Substitutions in a minibinder against a bacterial transcriptional accessory protein

The starting design was a 71-residue minibinder modelled against a bacterial transcriptional accessory protein, or possibly one domain of it. It laid its third strand along a target strand and rested its second helix across the neighbouring sheet and loop. All structures and effects on binding came from computational prediction, and none was measured.

Target: MEDDKRPKGQINIDLKEDIAQGIYSNLAIITHSSAEFVLDFVRVMPGVPKAEVKSRIILTPEHAKRFMNALKDNISKFESMHGQIKKTDDGGPMMPMNFGGPTAQA

Starting design: DEEDEEVIEAGDVSIVTGKNPAAFVEKSIEMLRRKGGASEEQLESLEELLREIVAETPAENYTLVVLNLPQ

Co-folded model of the target and the binder:
Amino acid sequence: MEDDKRPKGQINIDLKEDIAQGIYSNLAIITHSSAEFVLDFVRVMPGVPKAEVKSRIILTPEHAKRFMNALKDNISKFESMHGQIKKTDDGGPMMPMNFGGPTAQA
Amino acid sequence: DEEDEEVIEAGDVSIVTGKNPAAFVEKSIEMLRRKGGASEEQLESLEELLREIVAETPAENYTLVVLNLPQ
């Protein structure tokens, strides 16, 4: 009896369980040459002295540019549904309950 | 007429970018130390990691982006 943990009907991509959990990353290193962009996602955790590259993604310059534009578009859709993503600096009070007013920060 | 390393800080978002691998590592660690949130032990580990990355990944430009650091 095979044990297929994937939804049926997914015919072109298999998502392994250890990949499906994803990777927390709070620091990134981006390098490029004429041939490629390399994105290294690093995790720095409280109480853990060692920082490690958790994921490395290699893209051609064309693919990196396409990815950037797609991410930008996705963020725009997110903001249309949920409001503007706020910076985490002092930004002033940003209360979810202040529904109707314009943000004082403009 | 190349730009040297640039550090951009806006709130919790911090970026170091530049073309010189040794300067990139130095400026990245300086920025991370000034920003806070990483222990000296973590900074030593990050410096070693950055040196390994720039040594094994020949590149025309290097950029480090801080998304969030522990407090």
């Amino acid at each position: 009896m095979e044990d297929d943990k994937r939804p049926k009907g997914q015919i072109n991509i298999d998502l392994k369980e250890d990949i499906a959990q994803g990777i927390y990353s709070n620091l990134a290193i981006i390098t490029h040459s004429s041939a490629e962009f390399v994105l290294d996602f690093v995790r720095v955790m409280p109480g853990v002295p060692k920082a490690e590259v958790k994921s490395r993604i290699i893209l051609t310059p064309e693919h990196a540019k396409r990815f950037m534009n797609a991410l930008k578009d996705n963020i725009s859709k997110f903001e249309s549904m949920h409001g503007q993503i706020k910076k985490t600096d002092d930004g002033g009070p940003m209360m979810p309950m202040n529904f109707g007013g314009p943000t004082a920060q403009a | 007429d190349e730009e040297d390393e640039e550090v951009i800080e806006a709130g919790d978002v911090s970026i170091v970018t530049g073309k010189n691998p040794a300067a990139f590592v130095e400026k990245s660690i300086e920025m991370l130390r000034r920003k806070g949130g990483a222990s000296e032990e973590q900074l030593e580990s990050l410096e070693e990691l950055l040196r390994e990355i720039v040594a094994e990944t020949p590149a025309e430009n290097y950029t480090l982006v801080v998304l969030n650091l522990p407090q």

Residues belong to the binder unless marked as the target's. Backbone hydrogen bonds joined the stretch from E60 to N68 with target H32, I30, A28 and N26. L32, L46, L49, L50, I53 and L64 covered a hydrophobic surface that included target L27, I29, V42, V44 and V53. Q42 and S45 hydrogen-bonded to the backbone of the target loop spanning M45 to A51, and E56 formed a salt bridge with target R56. Each trial was built on, and compared with, the best design so far, called the parent.

Trial 1 introduced L46Y/P58F/P70A. L46 had rested against target V44 and A51, P58 had grazed target S33, and P70 had covered target V44, M45 and P46. The variant ranked worse. Y46 and F58 kept the old contacts, whereas A70 reached only target P46. The smaller alanine or a poor fit of the bulky, partly polar tyrosine could have been responsible.

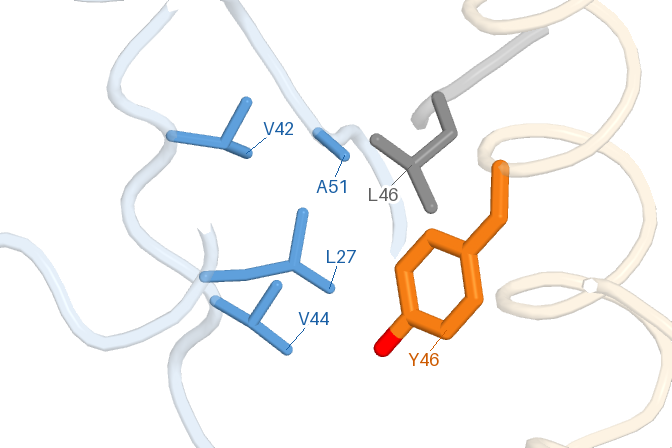
L46Y beside target L27, V42, V44 and A51, with the old side chain gray, the new one orange and target residues blue. Each close-up shows one of several predicted models, with close polar atoms joined by dashes; some don't hold up in repeat predictions, and the text doesn't count them.

Trial 2 combined L32V/E56Q/N68F, altering the contact with target L27, the salt bridge to target R56 and the hydrogen bonds to target Y24 and N26, respectively. Predicted affinity was lower. V32 and Q56 made no steady target contact, and F68, having no polar group on its side chain, lost the bond to target Y24. Any of these losses might have contributed.

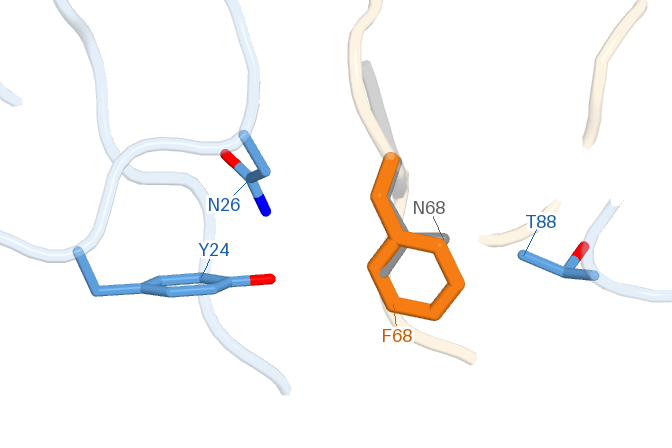
N68F with target Y24, N26 and T88.

In trial 3, N61D/N68D replaced the asparagines that met target H32 and target Y24 and N26. The ranking was essentially unchanged. Both aspartates preserved the backbone pairing, although the bond to target Y24 and the E56 salt bridge disappeared. Neither interaction therefore seemed essential.

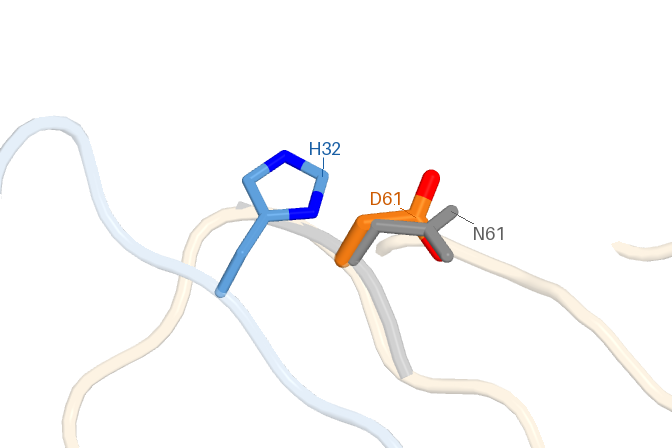
N61D next to target H32.

Trial 4 tested D1S/L49I. D1 had no stable contact, while L49 lay against target V42, E52 and V53. This design ranked better and became the parent. I49 contacted target A51 and V53, Q42 gained a side-chain contact with target V48, and I53 reached target D40. Because S1 stayed off the interface, a better seating of the helix by the β-branched isoleucine was the likelier, though unisolated, cause.

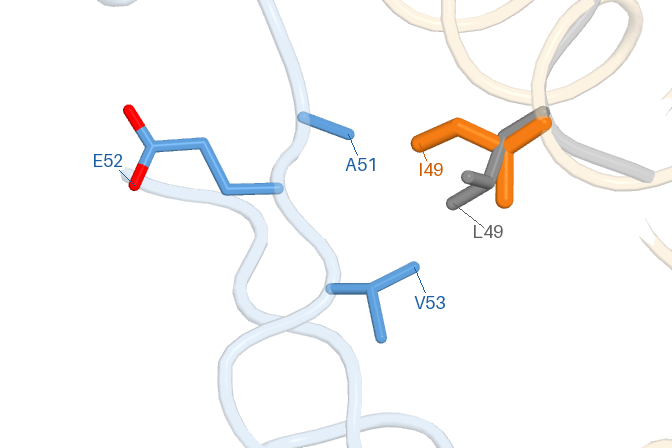
L49I with target A51, E52 and V53, the old binder superimposed on the new pose.

Trial 5 made L46I/E56Q/V66L, at residues that had touched target V44 and A51, paired with target R56, and brushed target N26, respectively. Predicted affinity hardly moved, and the parent was kept. I46 traded target A51 for target L27, which L66 also reached, while Q56 lost the salt bridge. Position 46 apparently accepted another aliphatic residue of the same size.

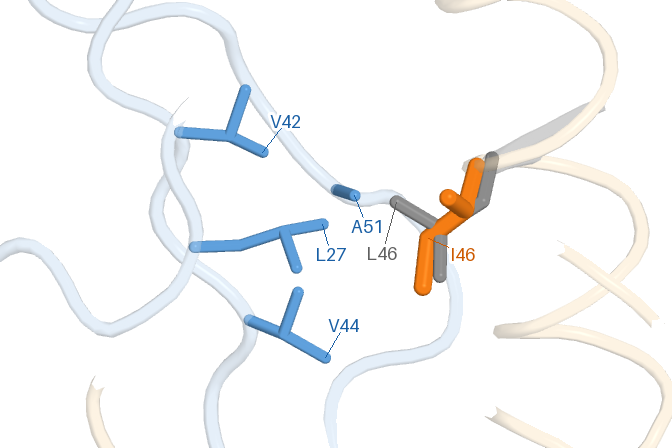
L46I among target L27, V42, V44 and A51.

The substitutions in trial 6 were E60D/N68D. E60 had contacted target H32, S33 and S34, and N68 had bonded to target N26. The variant ranked level with the parent. The shorter D60 retained only its backbone bond to target H32, and D68 kept its bonds, suggesting that the main chain mattered most at both positions.

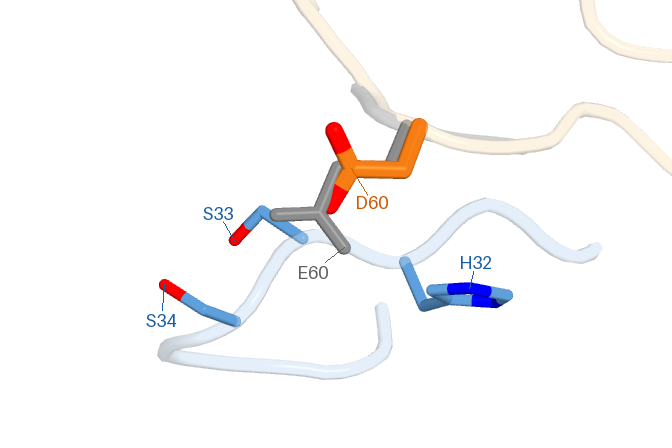
E60D alongside target H32, S33 and S34.

Trial 7 applied E30P/L32N/S45T. E30 had been off the interface, L32 had touched target L27, and S45 had met target K50 and bonded to the backbone of target A51. The result ranked far worse. No reliable pose emerged, so contacts could not explain it. Proline interrupts helical hydrogen bonding and asparagine is a poor stand-in for leucine, so disruption of the first helix was plausible.

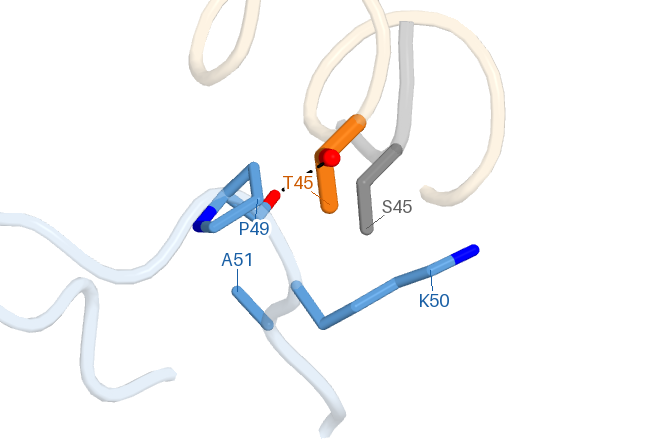
S45T near target P49, K50 and A51.

Trial 8 carried E5V/A38L/N68G. Of the old residues, only N68 had a steady contact, with target N26. Predicted affinity was higher, and all three substitutions were carried forward. G68 maintained the backbone pairing, L38 lightly touched target V44, V5 remained off the interface, and L67 gained target L27. Glycine's flexibility may have let the neighbouring leucine settle, but the effects were not separated.

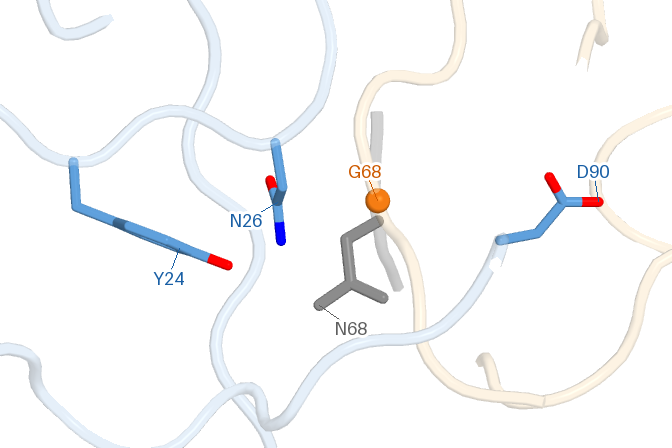
N68G with target Y24, N26 and D90.

In trial 9, K35R/G68P changed a lysine without steady target contact and the glycine paired with target N26. Predicted affinity was much lower. R35 made no contact, P68 lost the backbone bond, L32 and L67 left target L27, and L69 left target V44. Proline has a constrained backbone and no amide hydrogen, and it probably broke the end of the strand pairing.

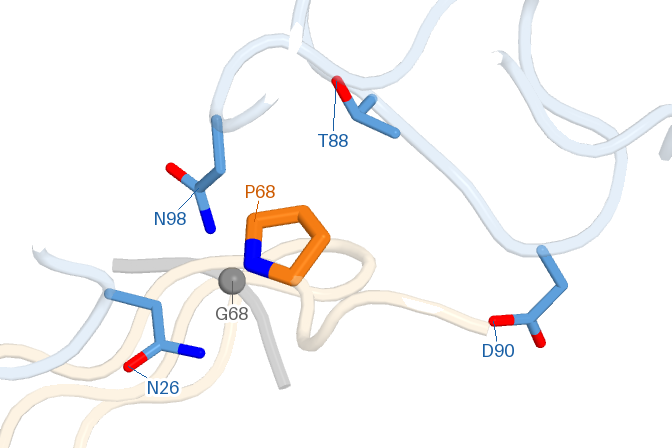
G68P with target N26, T88, D90 and N98.

Trial 10 examined L50I/L67T. L50 had lain against target I29, and L67 against target N26 and L27. The pair ranked worse. I50 only skimmed target I29, although L64 now reached it, and T67 kept nothing but its backbone bond. Both β-branched replacements seemed to lack leucine's reach.

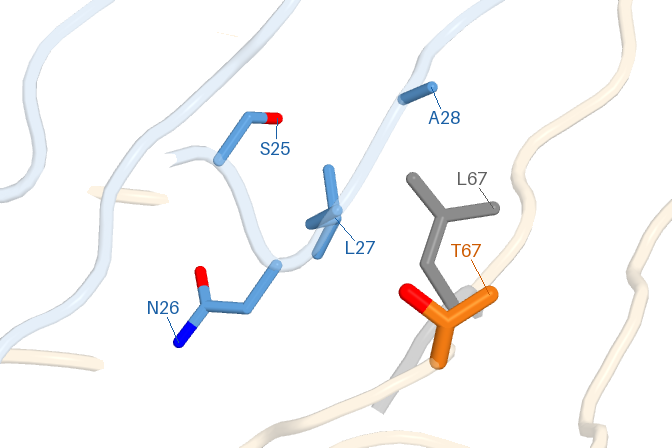
L67T beside target S25, N26, L27 and A28.

Trial 11 introduced E41Q/L69K, where E41 had touched target P49 and L69 had touched target N26 and V44. There was no clear change in predicted affinity. Q41 kept its contact, so the charge there appeared dispensable. K69 only brushed target Y24 and N26, but P70 moved onto target V44 and may have compensated.

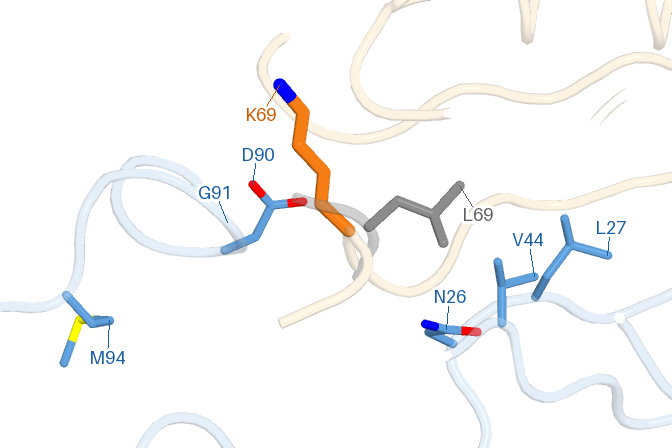
L69K with target N26, L27, V44, D90, G91 and M94.

Trial 12 comprised L46F/Y62Q/L69K. The old residues had contacted target V44 and A51, target T31, and target N26 and V44, respectively. It ranked worse than the parent. F46 reached target L27, I29 and V42, Q62 stayed on target T31, and K69 formed a salt bridge with target D90. However, L32 lost target L27 and I49 lost target V53. As with tyrosine in trial 1, a ring at position 46 may have fitted poorly.

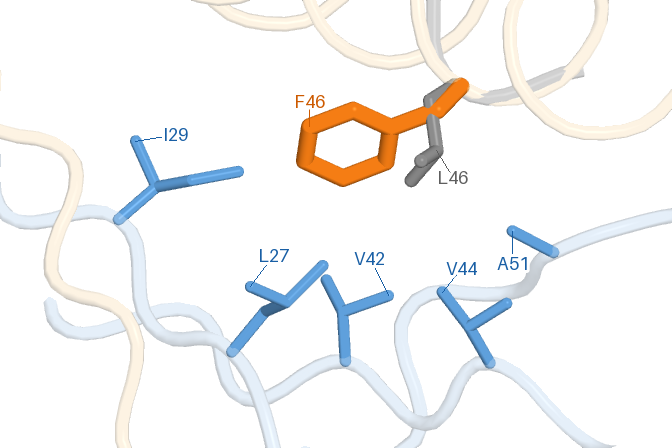
L46F among target L27, I29, V42, V44 and A51.

In trial 13, E41F/L50Y placed aromatic residues at the positions facing target P49 and I29. A large drop in predicted affinity followed. Both rings kept those partners, and F24, L46 and V66 gained contacts, but L32, I49 and L69 lost target L27, V53 and V44, respectively. Tyrosine may have been too large for position 50, shifting the surrounding side chains.

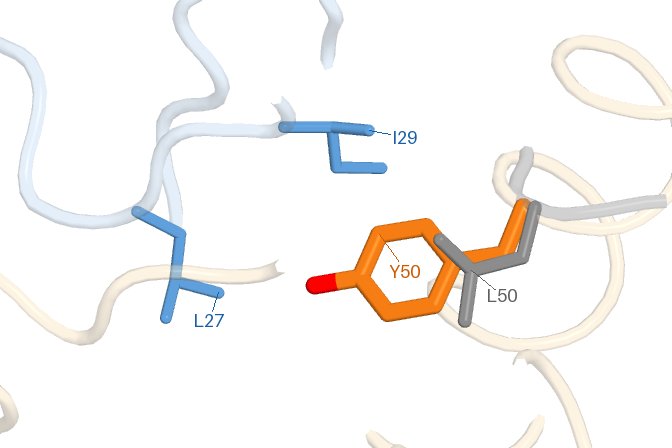
L50Y with target L27 and I29.

Trial 14 tested G11E/L64W/L69M. G11 had no steady contact, L64 had touched target L27, and L69 had touched target N26 and V44. The design ranked far worse. E11 made a backbone hydrogen bond to target K87 and W64 spanned target L27 and I29, but L32 lost target L27 and M69 lost target V44. Since lysine at position 69 had been tolerated in trial 11, crowding by tryptophan or loss of the loop glycine was more suspect.

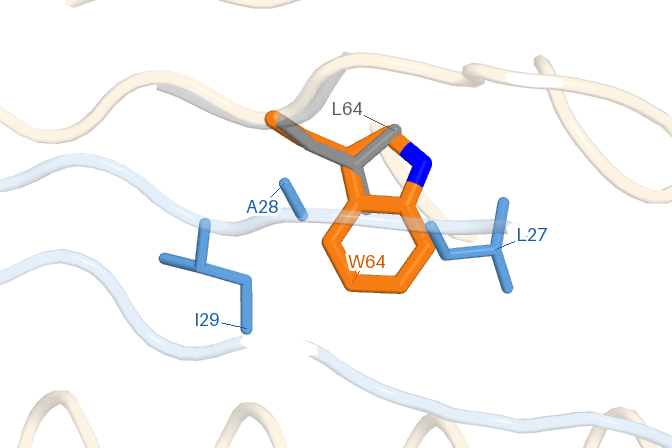
L64W over target L27, A28 and I29.

Trial 15 made F24Y/L50V/L67A. F24 had grazed target I29, L50 had rested on it, and L67 had covered target N26 and L27. Predicted affinity was far lower. Y24 and V50 had only marginal contact with target I29, A67 kept just its backbone bond, and the pairing of G68 with target N26 disappeared. Shortening both leucines probably left the hydrophobic surface underfilled, echoing trial 10.

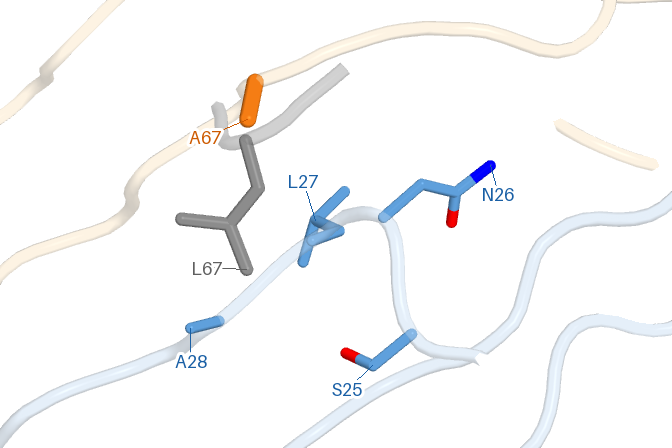
L67A beside target S25, N26, L27 and A28.

Trial 16 combined T63V/L67F/L69A. T63 had paired with the backbone of target I30, L67 had covered target N26 and L27, and L69 had met target N26 and V44. This variant ranked worse. V63 added a side-chain contact with target I30, F67 spread across target S25 to A28 and F41, and A69 lost contact altogether. Broader contact thus did not ensure a better fit, although the alanine could have masked a gain.

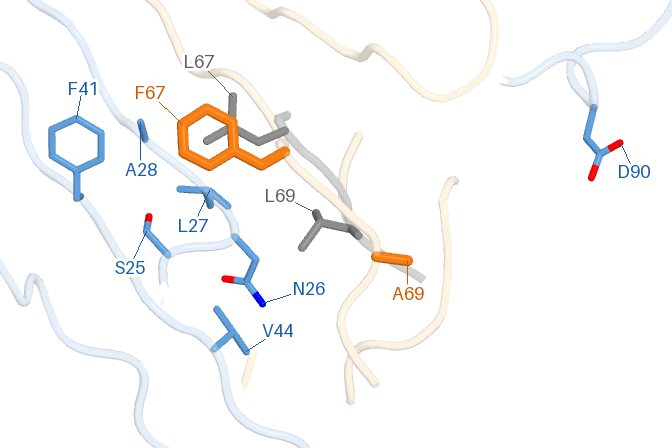
L67F and L69A with target S25, N26, L27, A28, F41, V44 and D90.

Trial 17 applied V13E/E60D/P70L. V13 and P70 had no steady target contact in this parent, while E60 met target H32, S33 and S34. Predicted affinity was higher, making this the new parent. L70 reached target N26, D60 bonded to the backbone of target H32 and S34, and E13 made no contact. E60D had been part of a neutral pair in trial 6, and the modest contact changes did not identify a cause.

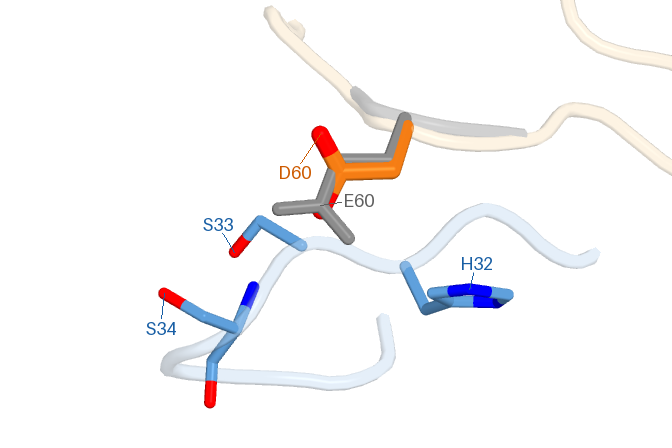
E60D with target H32, S33 and S34.

In trial 18, N61D/T63I/L70M altered the residues facing target H32, I30 and N26, respectively. The ranking was much worse. D61 kept its contacts, I63 added side-chain contact with target I30, and M70 moved to target V44, M45 and P46, while V65 lost side-chain contact with target A28. N61D had been tolerated in trial 3, so suspicion fell on the redirected tail or on position 63, where valine had also accompanied a decline.

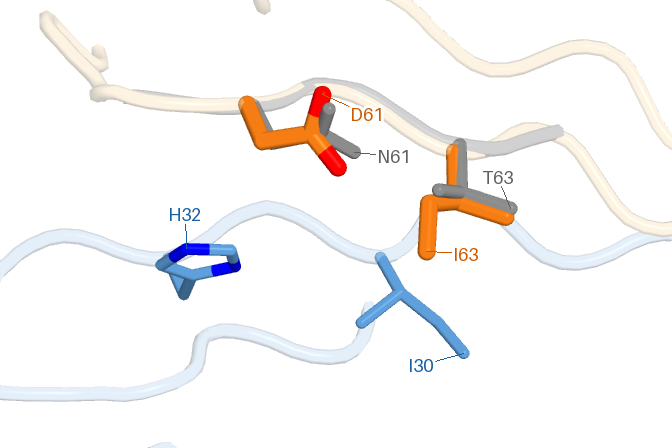
N61D and T63I opposite target I30 and H32.

Trial 19 introduced E2D/E30A/L70P, changing two glutamates away from the interface and the leucine on target N26. The variant ranked about the same, and the parent stood. D2 and A30 made no contact, P70 touched target P46, and G68 gained a hydrogen bond to target N26. Leucine at position 70 therefore seemed unnecessary for holding the gain of trial 17.

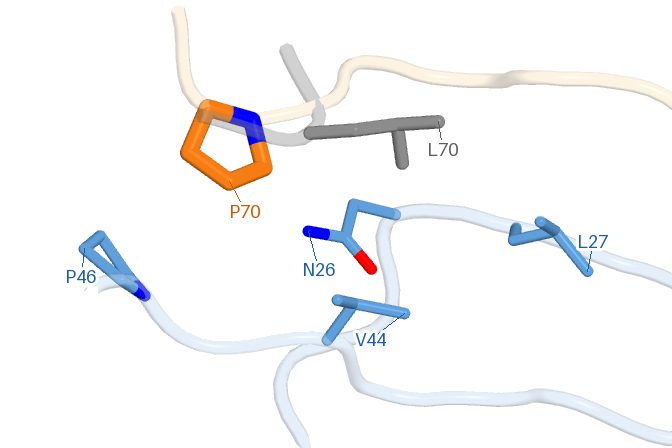
L70P with target N26, L27, V44 and P46.

The best design overall came from trial 17 and carried D1S/E5V/V13E/A38L/L49I/E60D/N68G/P70L. It ranked far better than the start and had a confidently predicted interface, in which D12 also contacted target K87 and hydrogen-bonded to target T88.

Final design: SEEDVEVIEAGDESIVTGKNPAAFVEKSIEMLRRKGGLSEEQLESLEEILREIVAETPADNYTLVVLGLLQ

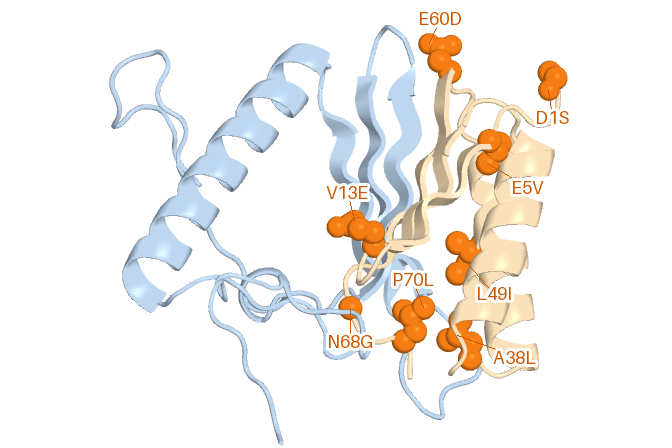
The final complex, with the target pale blue, the binder pale orange and side chains that differ from the start as orange spheres.

Because substitutions were always tested in groups, preferences at single positions remained inferences. The predictions favored an unbroken backbone pairing from binder residues 60 to 68 with target H32, I30, A28 and N26. Glycine, asparagine and aspartate all sustained it at position 68, and the best design kept threonine at 63. Q42 and S45 supplied polar side chains for the backbone of the target loop. The salt bridge from E56 and the charge at 41 appeared optional.

Over the target's hydrophobic surface, the predictions favored medium-sized aliphatic side chains: leucine at 32, 50, 64 and 67, leucine or isoleucine at 46, and isoleucine at 49 and 53, the last never varied. Loss of the contact between residue 32 and target L27 recurred in designs that ranked worse. The predictions disfavored variants with aromatic rings at 46, 50, 64 or 67, shorter or β-branched residues at 32, 50 or 67, and proline in the first helix or at 68.